# Fitting a minibinder to a serine aminopeptidase S33 surface

The chemical problem at this site is that greasy and polar side chains sit close together. Leucine, proline, valine and aromatic rings share the surface with arginine, lysine and glutamine, so a binder has to bury the first group without stranding the second away from water or a partner. The target is a serine aminopeptidase S33 domain-containing protein from Gammaproteobacteria.

Target sequence: MLWSPKLERQAIPVLPDIRIDADIAKLSWAENYSAYYGIDFRREYSGLRHLIGGFDSAGERIAMQVFLLPNAHSTAFVYHGYYDHVGLFDNVINYFLKHGYSVVAYDMPGHGLSSGEAAAIDDFMRYRQVLNDAFTVVANFGLPARRVGLAQSTGCAVLMSHLLSGGEGDFDRVVLMAPLLKPCDWWWGKPAHAVLKYFIHSLPRKFADNSDDQAFLEFLRERDPLQARTLPVSWVGALKKWQPWFLKQAPVNSSVLILQGDADETVEWRYNLPRIKQKFPNAKVVFVPGARHHLAKESEAYREQLWQACDDYL

Starting 66-residue minibinder: MEFKEVEKTEEIAKEVDEAFADLEKTGKPTKFTEVGKDEETDEDVLFEYLVKRDKDGNKTLYRRQL

The predicted pose of the binder on its target:
Amino acid sequence: MLWSPKLERQAIPVLPDIRIDADIAKLSWAENYSAYYGIDFRREYSGLRHLIGGFDSAGERIAMQVFLLPNAHSTAFVYHGYYDHVGLFDNVINYFLKHGYSVVAYDMPGHGLSSGEAAAIDDFMRYRQVLNDAFTVVANFGLPARRVGLAQSTGCAVLMSHLLSGGEGDFDRVVLMAPLLKPCDWWWGKPAHAVLKYFIHSLPRKFADNSDDQAFLEFLRERDPLQARTLPVSWVGALKKWQPWFLKQAPVNSSVLILQGDADETVEWRYNLPRIKQKFPNAKVVFVPGARHHLAKESEAYREQLWQACDDYL
Amino acid sequence: MEFKEVEKTEEIAKEVDEAFADLEKTGKPTKFTEVGKDEETDEDVLFEYLVKRDKDGNKTLYRRQL
């Protein structure tokens, strides 16, 4: 299969089970996919094995990738944001590989190579179920016991939910990039959902200028066949339901680094960060001045500040 | 908002002491953030703290509401 900006998500093949021997070298399709998104790191890291496969979770077929680095000292779990997928996380994956981590990442329901209606979910608890099941799936892969988590935006909501639900012992360190609680302009979203759910299924998506990297923005708009073109009303409803649950949780003592661009106009970080820090009182907040929302694909100068903060913390 | 000089309180004493130590070690102004209350609304907000030397060389603590 060849990637093009006109590829339909339903044309993506069903992946065989993720296994310790499911190397992308065995599937020309997987090598082409990995080259297309710039996540084929096998030439940069001697002895690296790149695994791809699926597992069933939360009523969907989940596409998982594992980057097995020889002699890795730790394992990094990477959780993408809304409208993202593992293919867009080349910079994060490369950071961890460069620093001696094996990497585990998967596409959430309705994203990337995973099944489900594009960008749709009816309950954020299904995202968390996938997070739990991913741990079970890789339990026998011989991954290093020291674990870190890194998440972007909606991926942060999932990771925070896990930590607040008794999962704090699963990670030694956690990095939250531009964490989601309340998105900007949410004062319309709650009453709009209450009415619109009876009349429409989805809204047209507006692509935001959420990074200073113009090449990335052009790629998303024109050349990423995995990009959803809609905002499902179900997802807005799922977020609306999740927010009061989050605000009611008891604090936990997890070690957390929060990275936030102060030019972010996607999440309401002035409202969000105090409330998140109350749930994670040991969290350290580091701003990236001038950076926008999509920190994982921000310009190189902003990413250097992210990596410095990660170097100091991890 | 502009940074205003403030006194160290018990609630932030650990973070202030760490920031002063970092200032001594590196010579560079140091920032950290903490949750506090908006004086007018009593709502939870984030404050940014800045530790630097003033014109007389004294280690001084400032903050602003974000």

All structures and binding outcomes here come from computation, not experiment.

The binder initially presents Thr33, Glu34 and Val35 from its first strand, Asp44 and Leu46 from its second, and Leu66 from its terminal loop. Residues numbered above 66 belong to the target. Each variant is built on and compared with the template, meaning the best design so far.

## Asp44 to Pro

With Asp44 to Pro, the binder is predicted to grip the target better. The aspartate hydrogen-bonds to Gln278, whereas proline rests against both Arg275 and Gln278. A compact ring may be worth more here than a hydrogen bond that competes with water, and it may also stiffen the backbone. Pro44 joins the template.

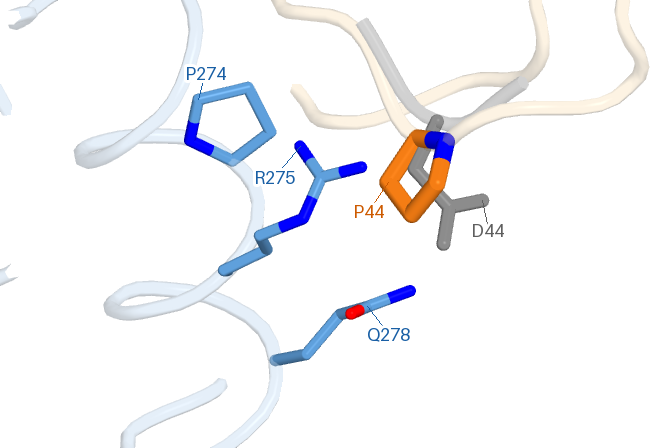
Asp44 to Pro beside Pro274, Arg275 and Gln278, with the old side chain gray, the new one orange and target residues blue. Only one of the repeated predictions is pictured each time, with dashes for its possible hydrogen bonds; some don't hold up in repeat predictions, and the text doesn't count them.

## Leu46 to Ala

Applied to the template, Leu46 to Ala strongly disfavors predicted binding. Leucine reaches from the second strand to Leu273, Pro274, Val285 and Phe287. Alanine's methyl group is probably too short to cover this hydrophobic patch, and the variant cannot be placed reliably on the target. Leu46 stays.

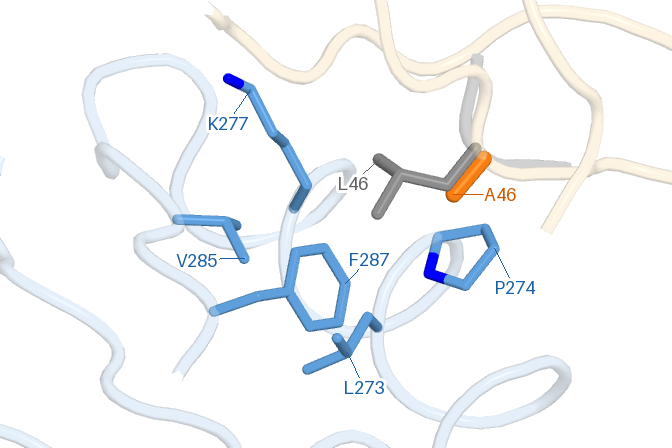
Leu46 to Ala near Leu273, Pro274, Val285 and Phe287.

## Pro44 to Asn and Leu46 to Glu

Under Pro44 to Asn and Leu46 to Glu, the interface is expected to become much weaker. Polar groups replace both the ring against Arg275 and Gln278 and the leucine on the hydrophobic patch, and no convincing complex emerges. Burying a carboxylate is a likely cost, although the two effects cannot be separated. Neither substitution is kept.

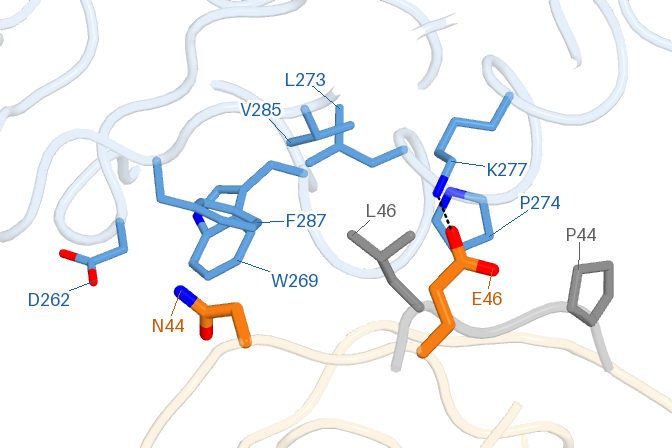
Pro44 to Asn and Leu46 to Glu, shown with Leu273, Pro274 and Phe287.

## Val35 to Tyr and Leu46 to Phe

With Val35 to Tyr and Leu46 to Phe, the modelled grip is far worse. Tyrosine keeps valine's contacts with Pro274 and Lys277 and adds packing and a hydrogen bond at Gln278. Phenylalanine gains Lys277 but loses Phe287, which now meets Thr33, while Pro44 picks up Pro274. The larger rings may fit poorly despite these new contacts. The template is unchanged.

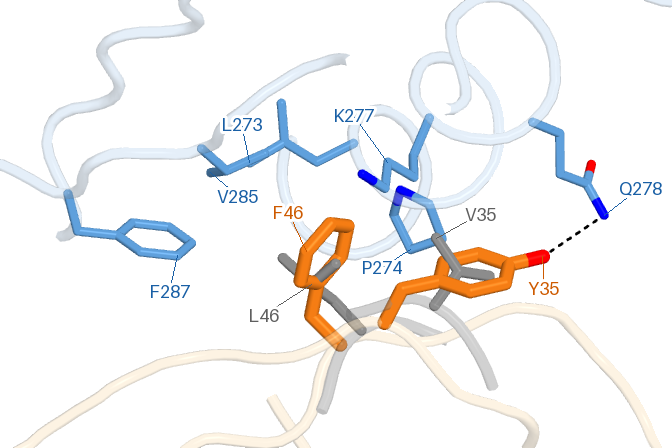
Val35 to Tyr and Leu46 to Phe near Pro274, Lys277, Gln278 and Phe287.

## Leu66 to Thr

Applied to the template, Leu66 to Thr favors predicted binding. The terminal leucine lies against Phe287, and threonine preserves that contact while adding a backbone hydrogen bond to Arg270. The smaller residue may let the chain end settle into a better position. Thr66 is carried forward.

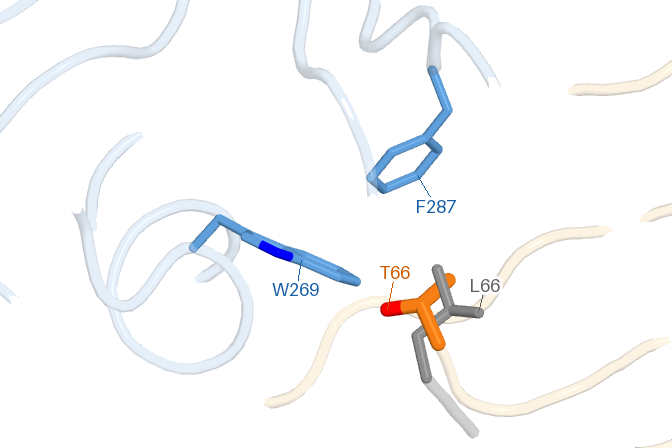
Leu66 to Thr beside Trp269 and Phe287.

## Val45 to Pro

Under Val45 to Pro, the computed interface becomes much weaker. Valine only grazes Pro274, yet the proline variant has no dependable bound arrangement. Proline lacks a backbone NH and could distort the strand that positions Leu46. Val45 remains.

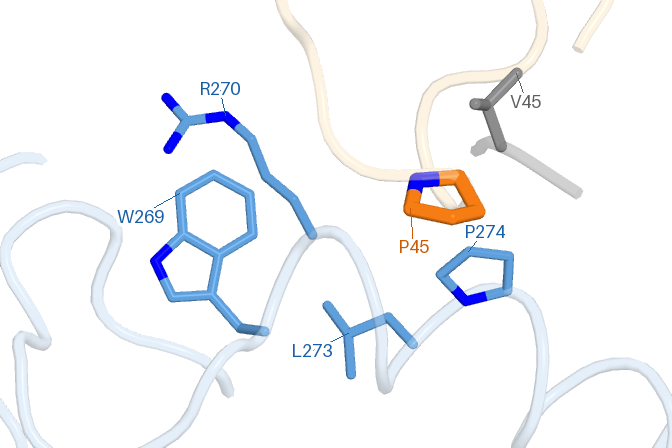
Val45 to Pro, laid onto the earlier design's pose, near Trp269, Arg270, Leu273 and Pro274.

## Thr30 to Ser

With Thr30 to Ser, the binder is predicted to grip about the same. Neither residue makes a lasting target contact from this part of the first strand, so the lost methyl group probably matters little. The template keeps Thr30.

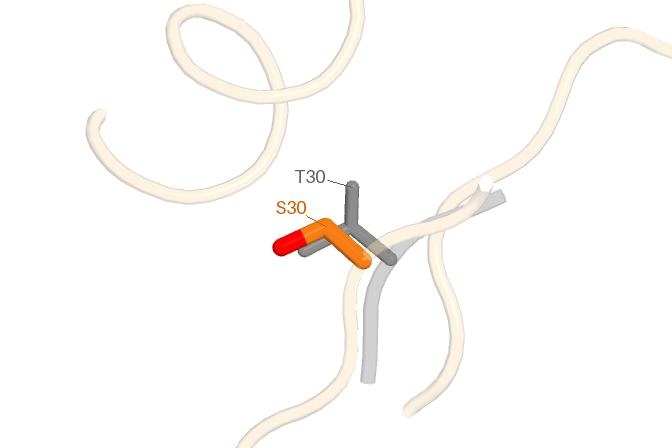
Thr30 to Ser, with no target residue close enough to draw.

## Glu34 to Tyr and Val35 to Ala

Applied together, Glu34 to Tyr and Val35 to Ala disfavor modelled binding. Glutamate's salt bridge with Lys277 gives way to a glancing tyrosine contact. Valine covers Pro274, Lys277 and Gln278 in this template, but alanine reaches only Lys277. Either loss could matter, and a new contact between Pro44 and Pro274 apparently fails to compensate. Both substitutions are dropped.

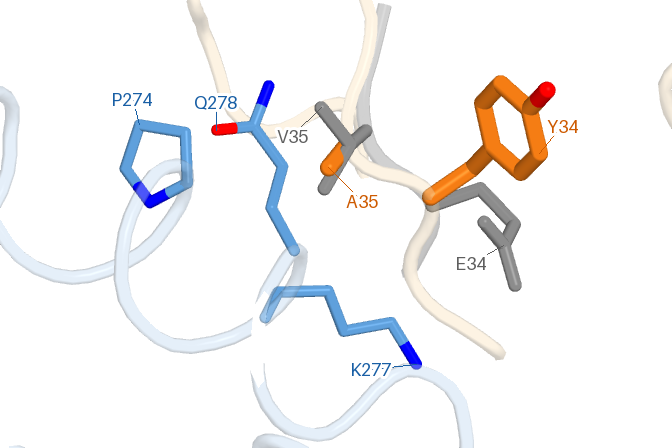
Glu34 to Tyr and Val35 to Ala beside Pro274, Lys277 and Gln278.

## Thr33 to Glu

Under Thr33 to Glu, the interface is predicted to weaken. Glutamate retains threonine's contact with Val285 and hydrogen-bonds to that residue's backbone, while Leu46 gains Lys277. These contacts do not explain the decline, though stripping water from a carboxylate might. Glu33 is not adopted.

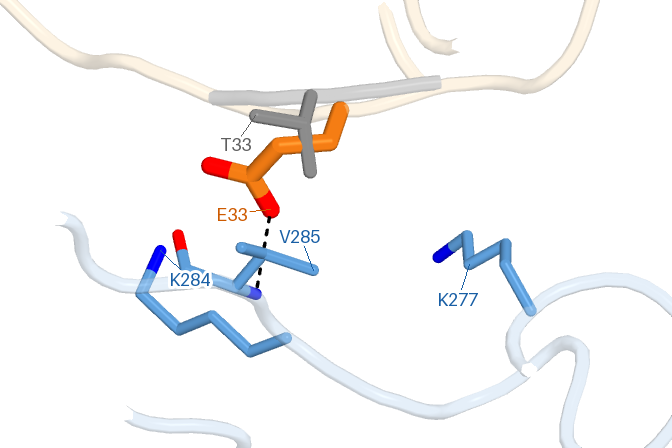
Thr33 to Glu near Lys277, Lys284 and Val285.

## Leu46 to Val

With Leu46 to Val, the computed grip is far worse. The binder docks differently, and position 46 exchanges Leu273, Val285 and Phe287 for Arg270 and Pro274. Valine is shorter and branches closer to the backbone, which suggests that hydrophobicity is insufficient without leucine's reach. The template retains leucine.

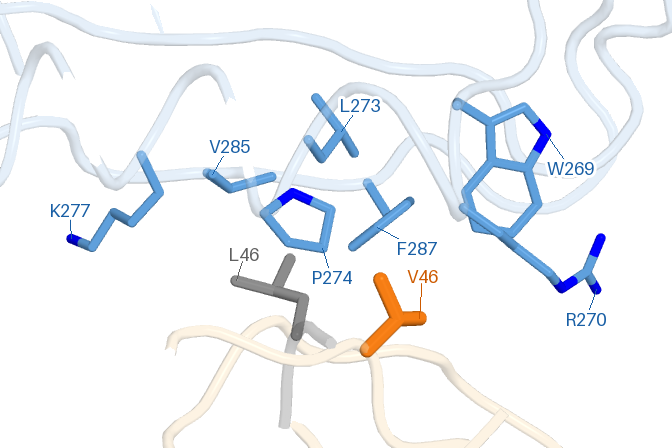
Leu46 to Val among Arg270, Leu273, Pro274, Val285 and Phe287.

## Asp22 to Glu and Thr33 to Ser

Applied to the template, Asp22 to Glu and Thr33 to Ser favor predicted binding. Position 22, in the binder's first helix, has no persistent target contact with either residue. At position 33, threonine's packing against Val285 becomes a light serine touch on Lys277 and Val285. Less bulk might help the neighboring residues seat, but the contacts offer no clear explanation, and neither substitution is tested alone. Both enter the template.

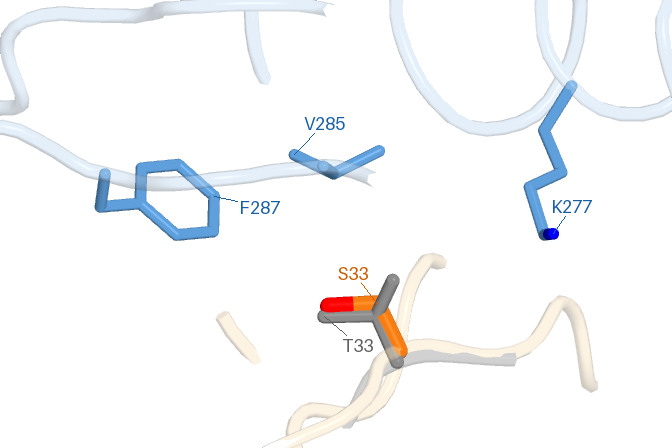
Thr33 to Ser near Lys277, Val285 and Phe287.

## Leu46 to Ala on the updated template

Under Leu46 to Ala, the modelled interface again becomes much weaker. Leucine contacts Leu273, Val285 and Phe287, whereas the alanine variant finds no reliable placement. The substitutions gained in the meantime apparently cannot replace that packing, so Leu46 stays.

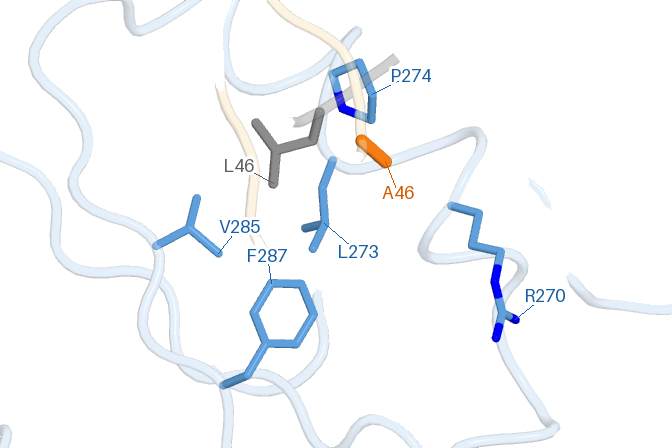
Leu46 to Ala beside Arg270, Leu273, Val285 and Phe287.

## Leu46 to Phe

With Leu46 to Phe alone, the binder is expected to grip far worse. No trustworthy complex is obtained, perhaps because a flat, rigid ring cannot fit against Leu273, Val285 and Phe287 as leucine does. In this template, phenylalanine is costly even without Tyr35, and it is set aside.

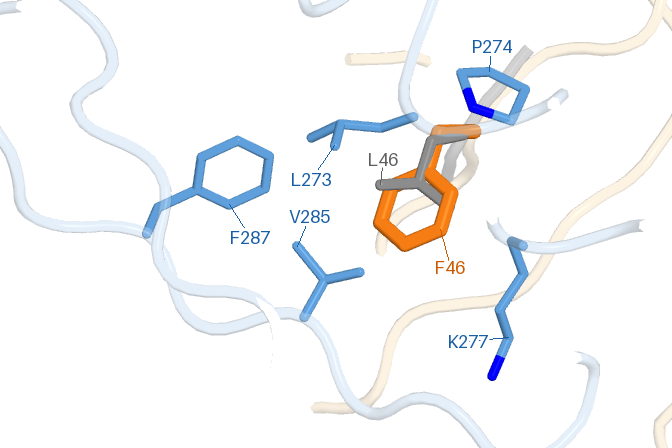
Leu46 to Phe near Leu273, Val285 and Phe287.

## Ser33 to Lys and Glu48 to Gln

Applied together, Ser33 to Lys and Glu48 to Gln strongly disfavor computed binding. Ser33 only brushes Lys277 and Val285, and Glu48, on the second strand, skims Phe287, yet the variant's position on the target becomes uncertain. Lysine adds bulk near Lys277, and both substitutions make the binder more positive opposite a site with several basic residues. Either effect could contribute, and neither substitution is retained.

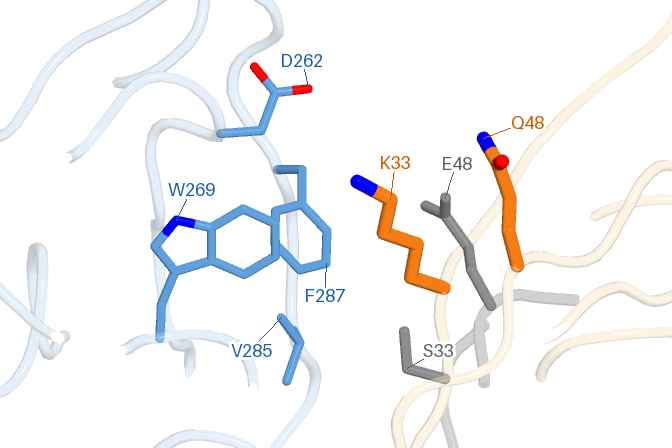
Ser33 to Lys and Glu48 to Gln, shown with Asp262, Trp269, Val285 and Phe287.

## Ser33 to Phe

Under Ser33 to Phe, the predicted interface becomes much weaker. Where serine sits lightly by Lys277 and Val285, the ring engages Trp269 and Phe287, and the binder shifts. Leu46 leaves Leu273 and gains Trp269 and Arg270, while Pro44 gains Pro274. Glu34 loses its salt bridge with Lys277, and Val35 loses Gln278. The new packing seems a poor trade, so Ser33 stays.

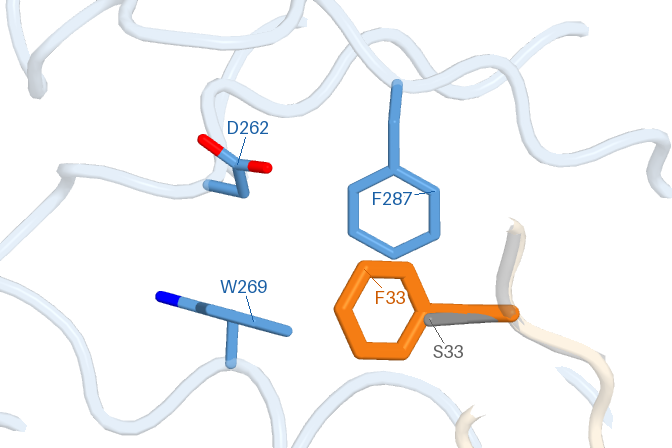
Ser33 to Phe near Asp262, Trp269 and Phe287, with the old binder laid onto the new pose.

## Ser33 to Tyr

With Ser33 to Tyr, the modelled grip is also far worse. Tyrosine likewise swaps serine's light contacts for Trp269 and Phe287, shifting the binder with the same gains and losses elsewhere. The resemblance points to ring bulk, rather than the hydroxyl, as the likely problem. The template is unchanged.

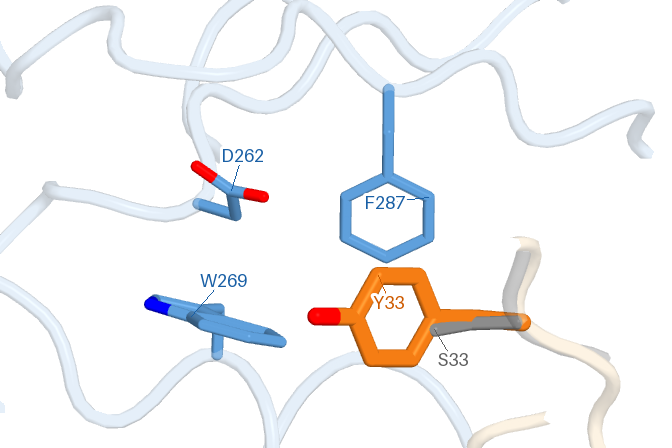
Ser33 to Tyr near Asp262, Trp269 and Phe287, with the old binder laid onto the new pose.

## What this target wants from a binder

The best design carries Asp22 to Glu, Thr33 to Ser, Asp44 to Pro and Leu66 to Thr. It has a confidently modelled interface and is predicted to bind far better than the starting design.

Final sequence: MEFKEVEKTEEIAKEVDEAFAELEKTGKPTKFSEVGKDEETDEPVLFEYLVKRDKDGNKTLYRRQT

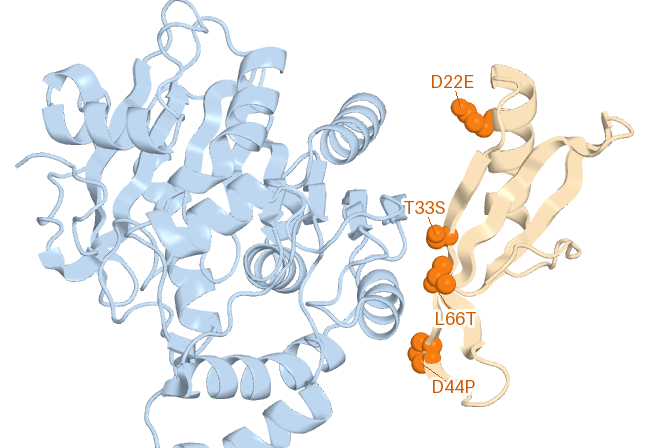
The final complex, with the target pale blue, the binder pale orange and side chains that differ from the start as orange spheres.

The predictions most clearly favor leucine at binder position 46, against the target's Leu273, Val285 and Phe287. Alanine, valine and phenylalanine each fare far worse there.

Along the target's helix, the favored arrangement has compact nonpolar residues, with Val35 against Pro274, Lys277 and Gln278, and Pro44 against Arg275 and Gln278. Acidic side chains meet the positive charges, Glu34 pairing with Lys277 and Glu43 with Arg275, although neither salt bridge is tested in isolation. At the terminus, threonine is preferred to leucine, combining contact with Phe287 and a backbone hydrogen bond to Arg270.

The predictions also favor a small, uncharged residue at position 33. They argue against aromatic rings there, against proline at position 45, and against accepting extra contacts that displace the binder from its existing ones.